# Reshaping a minibinder against an NYN domain-containing protein

The target was an NYN domain-containing protein from Enterobacterales: MEPTPLKTIVYVDGFNFYYRKLKDSNKKWLNIKAMVEKLLPDDEIIGINYYTARISGRIDSDAPRRQQIYFNALKSIDNLSIHYGTFSVNESRMFLVQPLDFKHHLKNPNQKIKFANVLKTEEKGSDVNLGCHLVRDGFQGKYEKAVIITNDTDLAEPMRVVKSELSLYIELLSPVNKPARTLSAICDKVTLISDQSIADSQFEDVIVVGEKTVTKPAQW

The starting binder had 63 residues: VIEILPDEPVTVTVPEPLDTQALYYVRVEADDVIWDSDVFVDPADVPPEDADRLTVTLRPYRR

Here is the predicted structure of the unmutated complex.
């Protein structure tokens, strides 16, 4: 007699996952559905909620275009929904503790550079959206199991509410090798997202989404 | 005054302790020369003793 698969919704903290696992890799063209199906072979995955924000082009003027291409690729996944928070960049000139000597890199090799441009970037609202949806969906009976992809400890309380008040099953798919104890202590199971699972779960270089084609960015 | 070298740390003064809800990127431009931190700095990876400053390594920005 085979156990019935749990009806599972996956909640992806998209910025946390990107910055923890993908930003320094050449495997950014990730098919999240393929990855989670590989990592969760015993679950019936009925939905994937992806939490992110549209980035600014202030740092890299092409980055918003590449991100939009990736979001268009994600739209090929029938049971995936993208949820947007806000992304902000604040730029300030700040003193260097010691001025920099660029020598012959500059026209005036005696010029000392006293300032750096510091860009402070904030993604707002996506963790709140994730937490609210996780709890709401649990109380509405939409899932028997929740899977969260994050290492953001701010999500601990929403997860704790679902676990303690609803007694629903929670698994953490960790983007880091040593997940935060605050998160892992709440979960019924913790699974590490391996580099191999990401490498094995890439979209095709060219995919069809509705009536359009989407092509992997050259730098990915 | 320090000589700019790849992968040597440089330190920026900041008016406030680093914000754990933010990511930081550093760029230095002069003439048509750009050097940057290449990646974002996450304050969660910074020792608490150093949370009142921003230390990065700068590399020539590739176009």
């Amino acid at each position: 007699m085979e156990p019935t698969p749990l009806k599972t919704i996956v909640y992806v903290d998209g910025f946390n996952f990107y910055y923890r696992k993908l930003k320094d890799s050449n495997k950014k063209w990730l098919n999240i559905k393929a990855m989670v199906e590989k990592l969760l072979p015993d679950d019936e995955i009925i939905g994937i909620n992806y939490y992110t924000a549209r980035i600014s082009g202030r740092i890299d003027s092409d980055a918003p275009r590449r991100q939009q291409i990736y979001f268009n690729a994600l739209k090929s996944i029938d049971n995936l929904s993208i949820h947007y928070g806000t992304f902000s960049v604040n730029e300030s000139r700040m003193f260097l503790v010691q001025p920099l000597d660029f020598k012959h890199h500059l026209k005036n090799p005696n010029q000392k550079i006293k300032f750096a441009n510091v860009l402070k970037t904030e993604e707002k609202g996506s963790d709140v959206n994730l937490g609210c949806h996780l709890v709401r969906d649990g109380f509405q009976g939409k899932y028997e199991k929740a899977v969260i992809i994050t290492n953001d400890t701010d999500l601990a309380e929403p997860m704790r509410v679902v676990k303690s008040e609803l007694s629903l099953y929670i698994e953490l798919l960790s983007p880091v090798n040593k997940p935060a104890r605050t998160l892992s202590a709440i979960c019924d199971k913790v699974t590490l997202i391996s580099d191999q699972s990401i490498a094995d779960s890439q979209f095709e270089d060219v995919i069809v989404v509705g009536e359009k084609t989407v092509t992997k960015p050259a730098q990915w | 005054v320090i000589e700019i070298l790849p992968d040597e740390p440089v330190t920026v003064t900041v008016p406030e302790p680093l914000d754990t809800q933010a990511l930081y990127y550093v760029r230095v431009e002069a003439d048509d020369v750009i050097w940057d931190s290449d990646v974002f700095v996450d304050p969660a990876d910074v020792p608490p003793e150093d949370a009142d400053r921003l230390t990065v390594t700068l590399r020539p920005y590739r176009r």

At the site, binder strands paired with target strands around Phe95 and Leu119. Hydrophobic side chains met a target loop carrying Leu100 and Phe102, while aspartates faced Arg20 on a target helix. Every structure and effect on binding here was computed by a predictive model, and none was measured.

## Round 1

Val28Lys + Phe40Glu made predicted affinity fall sharply from the start. The binder's Val28 had nestled among the target's Leu100, Phe102, Ile113 and Ala116, and its Phe40 against the target's Tyr19, Ile59 and Thr121. The variant could not be placed reliably. Charges probably suited these largely hydrophobic patches poorly, though neither substitution was tested alone.

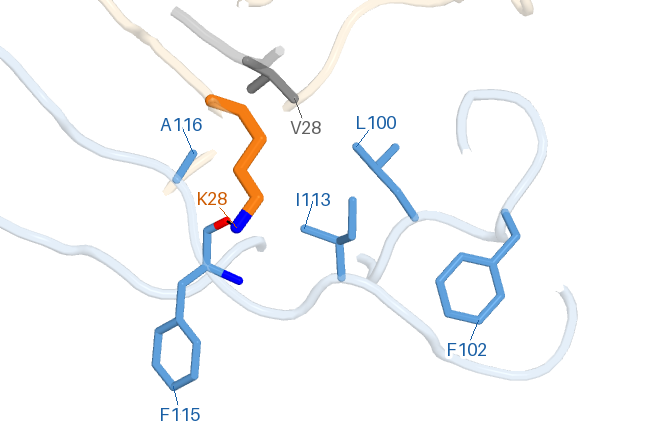
Val28Lys beside target Leu100, Phe102 and Ile113, with the old side chain gray, the new one orange and target residues blue. Here and below, any dashes link polar atoms that lie close in one sampled model; only those that persist from model to model count as bonds in the text.

## Round 2

Glu3Thr + Tyr25Phe left predicted affinity about the same. Binder position 3 still touched the target's Lys103, and the ring at 25 still met the target's Ile59 and Leu119, suggesting that its hydroxyl was dispensable.

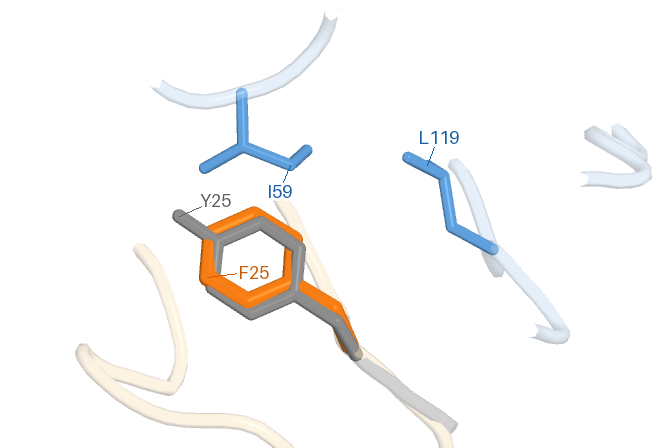
Tyr25Phe beside target Ile59 and Leu119.

## Round 3

With Glu3Lys + Val28Ala, predicted affinity decreased. Alanine, on the binder's second strand, lost valine's hydrophobic contacts, presumably for lack of reach. Binder position 3, now positive, moved from the target's Lys103 to His104. Either change could have been responsible.

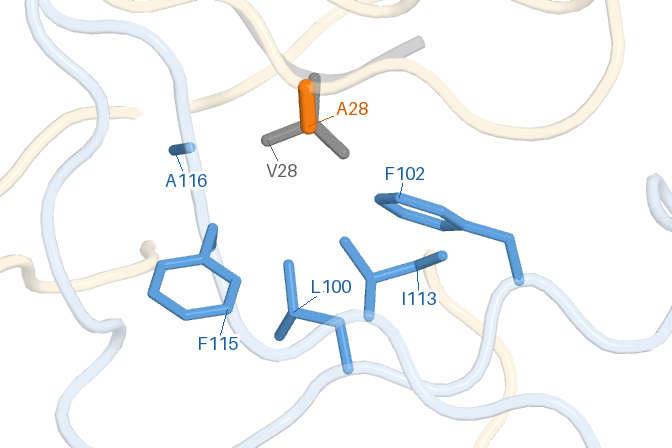
Val28Ala beside target Leu100, Phe102, Ile113 and Ala116.

## Round 4

Glu3Arg + Ala30Tyr ranked lower. The tyrosine added contact with the target's Phe102 and a hydrogen bond to Gln111, but the binder's neighbouring Asp31 lost its Leu106 contact and its bond to Lys107. The arginine left the target's Lys103, perhaps through charge repulsion.

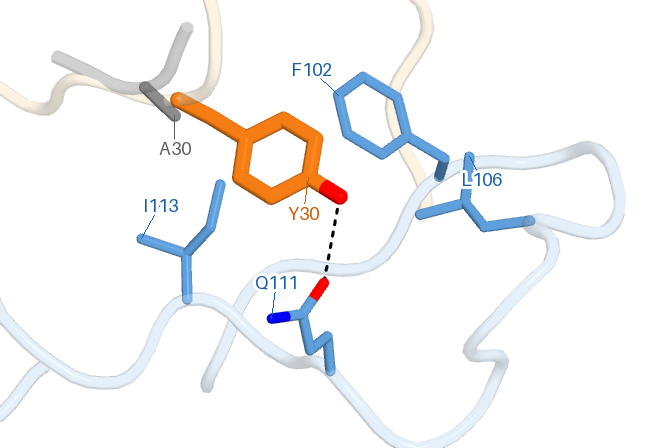
Ala30Tyr beside target Phe102, Leu106, Gln111 and Ile113.

## Round 5

Thr11Val + Ala30Phe barely changed predicted affinity, so the start remained the running best. Binder Val11 kept the backbone bond to the target's Val97, which needed no hydroxyl. Phe30 reached the target's Phe102 and His105, so a ring fitted there, without evident benefit.

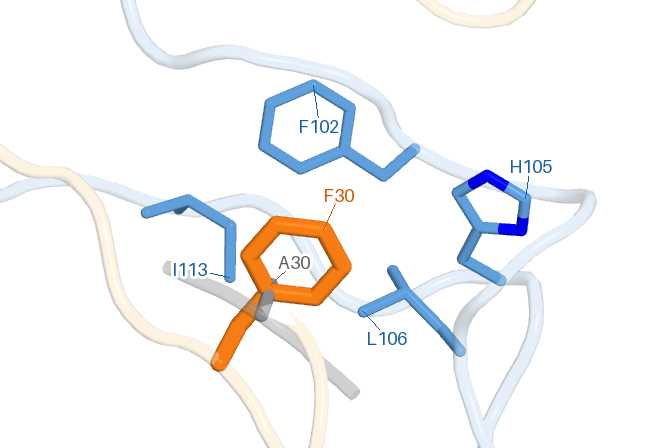
Ala30Phe beside target Phe102, His105, Leu106 and Ile113.

## Round 6

With Leu23Asn + Asp31Glu, predicted affinity rose, and both were carried into the running best. Binder Asn23 still touched the target's Tyr19 and paired with the Thr121 backbone. The longer Glu31 exchanged the target's Leu106 and Lys107 for Phe102.

Elsewhere, binder Pro6 met Phe102, and Val12 moved from the target's Met94 to Leu96 and Leu100. This hydrophobic repacking may explain the gain, which could not be assigned to either substitution alone.

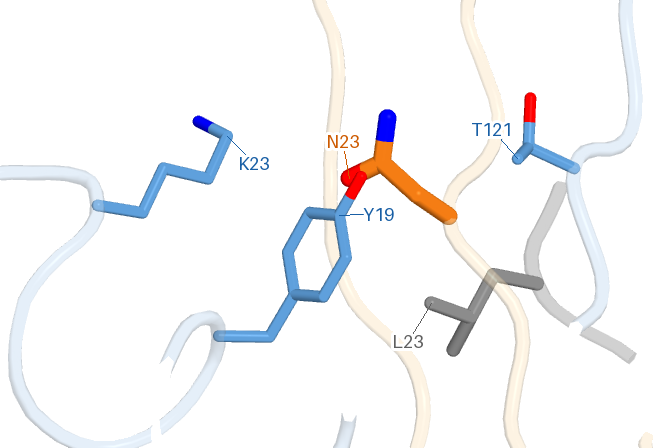
Leu23Asn beside target Tyr19, Lys23 and Thr121.

## Round 7

Ile4Glu + Thr13Ser was predicted to impair binding. Binder Ile4 had lain against the target's Leu100 and Phe102, with backbone bonds to Asp101 and Lys103. Glutamate kept none of this, plausibly because a charge was unwelcome there, and binder Ile2 loosened too. Position 13 switched its backbone pairing from the target's Val97 to Phe95.

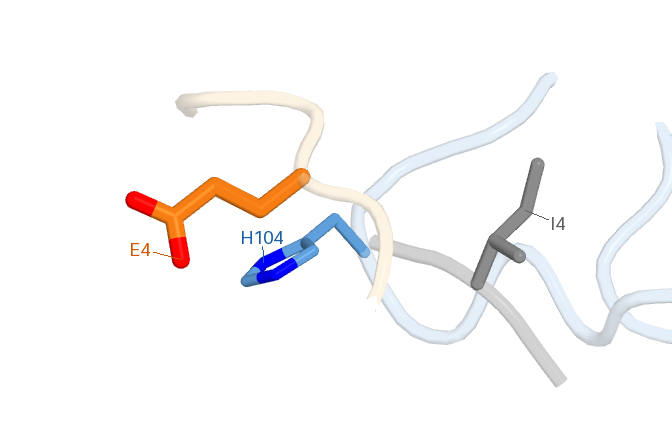
Ile4Glu near target His104, with the old binder laid onto the new pose.

## Round 8

Thr20Ser + Tyr24Phe ranked level with the running best and was not kept. Ser20, in a binder loop, hydrogen-bonded to the target's Glu122. Phe24 rested against the target's Lys120 as tyrosine had, so the ring apparently sufficed.

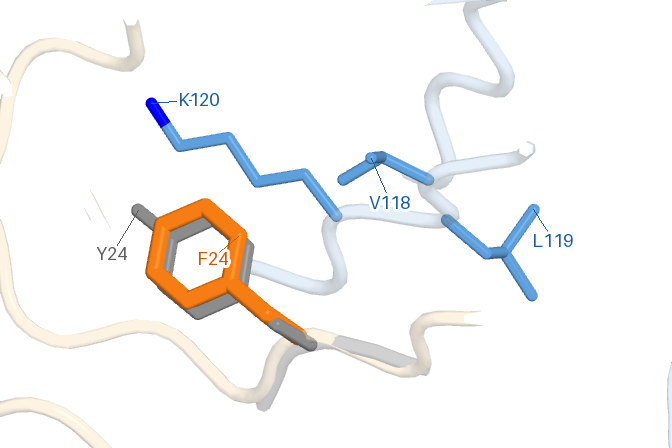
Tyr24Phe beside target Val118, Leu119 and Lys120.

## Round 9

For Ile4Tyr + Glu31Gln, predicted affinity was lower. The binder shifted, and Tyr4 found no lasting contact, perhaps being too bulky for isoleucine's place. Gln31, now uncharged, left the target's Phe102 for His104 and Leu106.

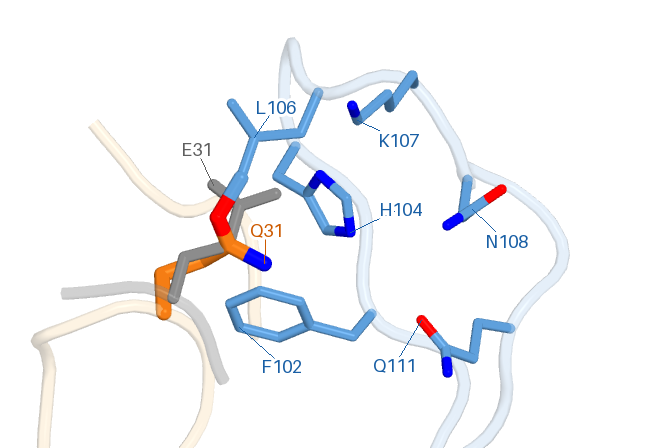
Glu31Gln beside target Phe102, His104 and Leu106.

## Round 10

Arg27Val + Ala44Leu ranked lower. Binder Val27 kept its backbone bond to the target's Asn117 and reached the target's Ile59, while Leu44 found no steady partner. These local changes offered little explanation, although binder residues 14 to 16 lost contacts with the target's Val118, Phe95 and Met94.

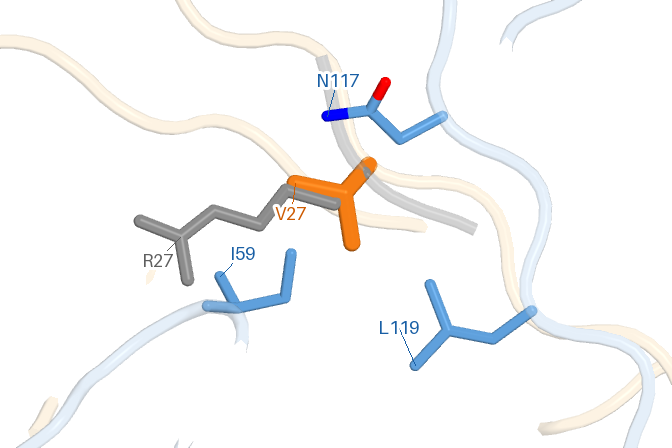
Arg27Val beside target Ile59, Asn117 and Leu119, with the old binder laid onto the new pose.

## Round 11

After Thr13Lys + Asn23Arg, predicted affinity fell. Binder Arg23 retained the target's Tyr19 and Thr121, but the pose moved and Lys13 paired with the target's Phe95 instead of Val97. The packing that binder Pro6 and Val12 had gained in round 6 disappeared, a likely cost.

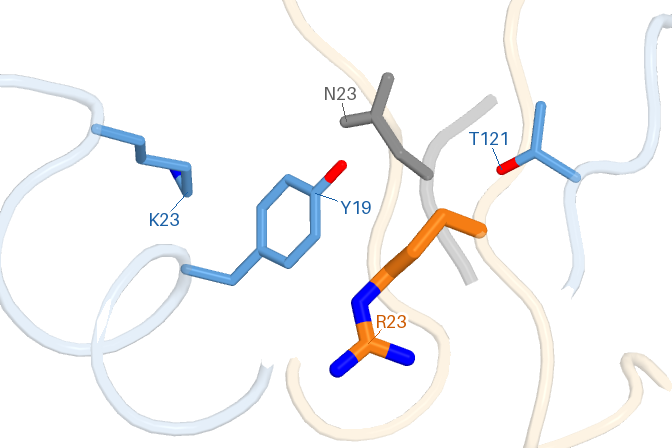
Asn23Arg beside target Tyr19, Lys23 and Thr121.

## Round 12

Ile4Val + Asp42Ala decreased predicted affinity. The smaller valine still touched the target's Leu100 and Phe102 but lost the backbone bond to Lys103. Without its carboxylate, binder position 42 gave up a salt bridge to the target's Arg20 and a hydrogen bond to Asn151. Both substitutions may have mattered.

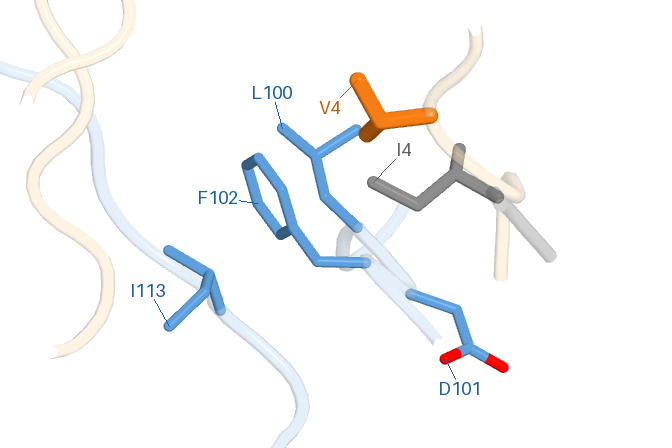
Ile4Val beside target Leu100, Asp101 and Phe102.

## Round 13

Glu3Lys + Glu31Met ranked far lower. Charge reversal at binder position 3 removed a salt bridge to the target's Lys103, and Met31 left the target's Phe102 for Lys107. The binder shifted and its Ile2 lost contacts, suggesting that one or both acids had helped to position it.

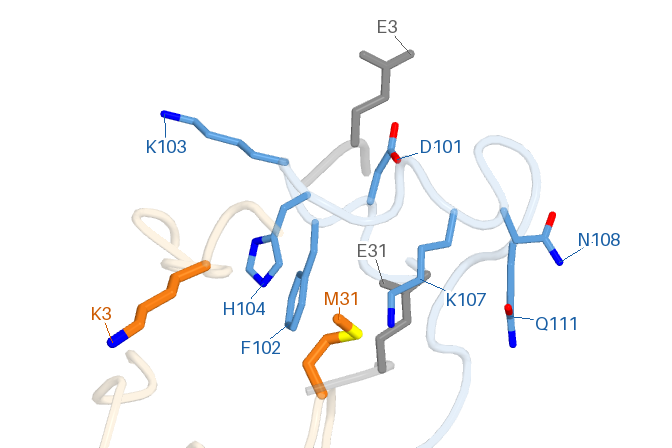
Glu3Lys + Glu31Met beside target Asp101, Phe102, Lys103 and Lys107.

## Round 14

With Val14Leu + Gln21Lys, predicted affinity held steady, and the running best stood. Binder Lys21 traded a hydrogen bond to the target's Asn16 for salt bridges to Asp152 and Asp154. Leu14 kept the target's Met94 but lost Val118. Gains and losses may have cancelled.

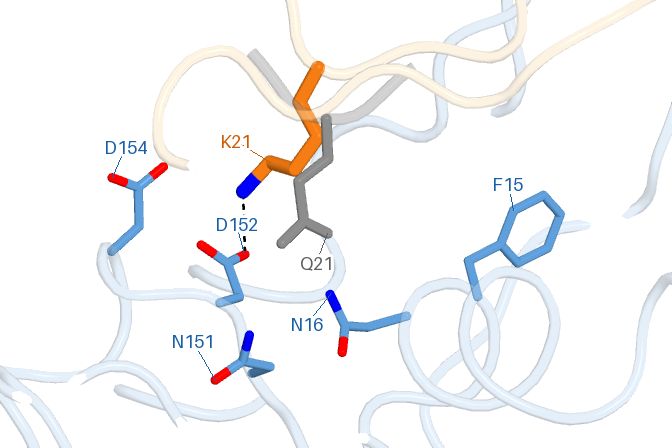
Gln21Lys beside target Asn16, Asp152 and Asp154.

## Round 15

Ile2Asn + Val10Met ranked about the same and was set aside. Binder Asn2 retained only the backbone bond to the target's Asp101, while Met10 preserved hydrophobic contact with Leu100. Isoleucine thus seemed less necessary at position 2 than at 4.

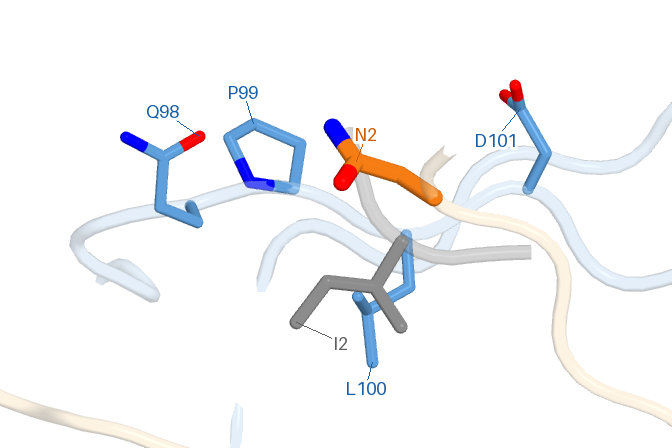
Ile2Asn beside target Gln98, Pro99, Leu100 and Asp101.

## Round 16

Glu16Val + Tyr25Phe was predicted to improve binding and became the running best. Binder Val16 gave up a salt bridge to the target's Lys120 but offered Met94 a nonpolar neighbour, and binder Thr20 now hydrogen-bonded to Lys120. Phe25 gained contact with the target's Ile59. The level result with Tyr25Phe in round 2 hinted at a role for valine, but that round had a different background and partner substitution.

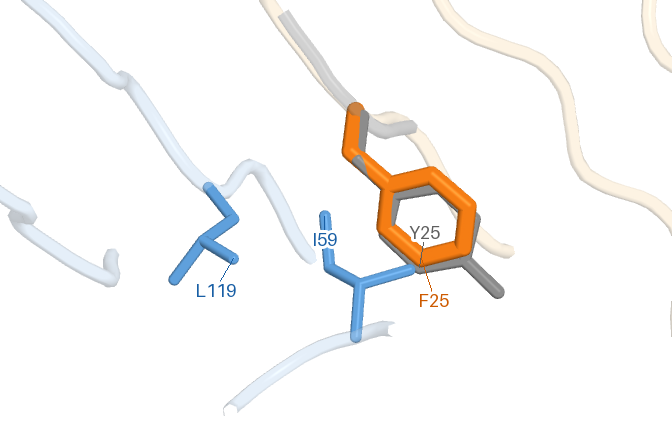
Tyr25Phe beside target Ile59 and Leu119.

## Round 17

With Val16Ile + Glu31Lys, predicted affinity fell steeply. Binder Ile16 only grazed the target's Met94 and Val118. Glu31 had by now settled against the target's His105 and Leu106, bonding to the latter's backbone; lysine touched Phe102 instead. A positive charge may have been ill suited to a target loop bearing Lys103 and Lys107.

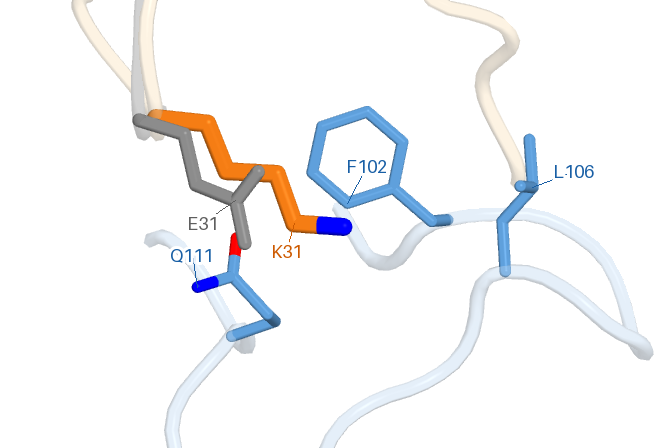
Glu31Lys beside target Phe102, Leu106 and Gln111, with the old binder laid onto the new pose.

## Round 18

Val1Trp + Phe25Val left predicted affinity essentially unchanged and was not adopted. Binder Trp1 kept the target's Lys112 and exchanged Asp101 for Pro99. Val25 lost the ring's packing but preserved backbone pairing with the target's Leu119. Either the ring mattered little or tryptophan compensated.

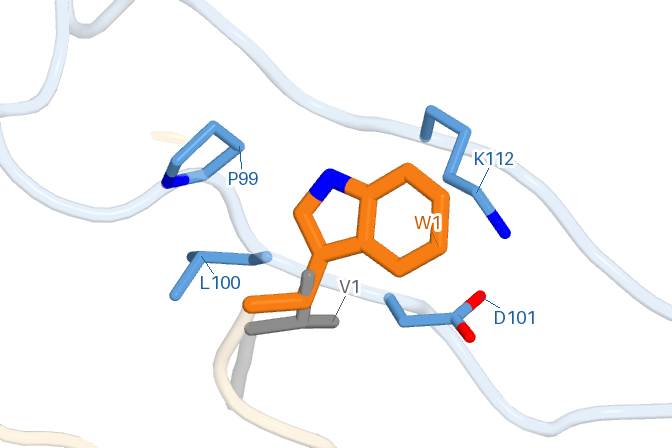
Val1Trp beside target Pro99, Asp101 and Lys112.

## The overall best

The round 16 design, carrying Glu16Val + Leu23Asn + Tyr25Phe + Asp31Glu, was the best overall. It ranked higher than the start, and its interface was predicted with confidence.

Its sequence was: VIEILPDEPVTVTVPVPLDTQANYFVRVEAEDVIWDSDVFVDPADVPPEDADRLTVTLRPYRR

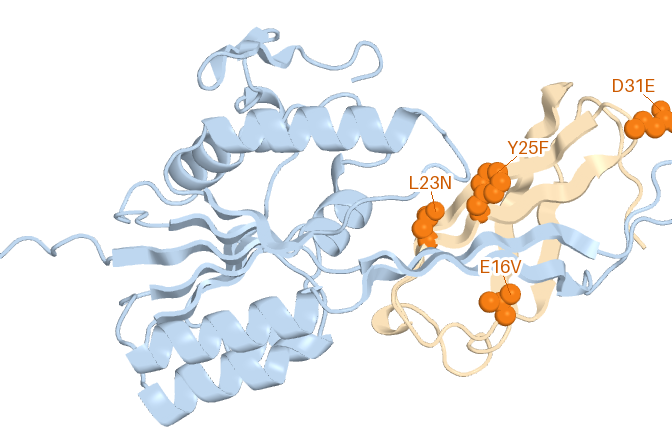
The final complex, with the target pale blue, the binder pale orange and side chains that differ from the start as orange spheres.

## What this target wants

The predictions favored backbone pairing from binder positions 2, 4, 13, 23, 25 and 27, supported by hydrophobic side chains. These were Ile4 against the target's Leu100 and Phe102, Val12 against Leu96 and Leu100, Val16 against Met94, and Val28 against Ile113 and Ala116. On the target's helix, they favored binder Phe40 beside Tyr19 and an acid at 42 beside Arg20. Neutral, polar Thr13 and Asn23 and acidic Glu31 completed the preferred binder.

Binder positions 1, 2, 10, 24 and 25 appeared tolerant of the changes tried. Substitutions came in pairs, so individual preferences remained inferences, but the predictions argued against positive charge at 3 or 31, charge at 4, 28 or 40, resizing Ile4 and shrinking Val28. Extra contacts did not by themselves ensure higher predicted affinity.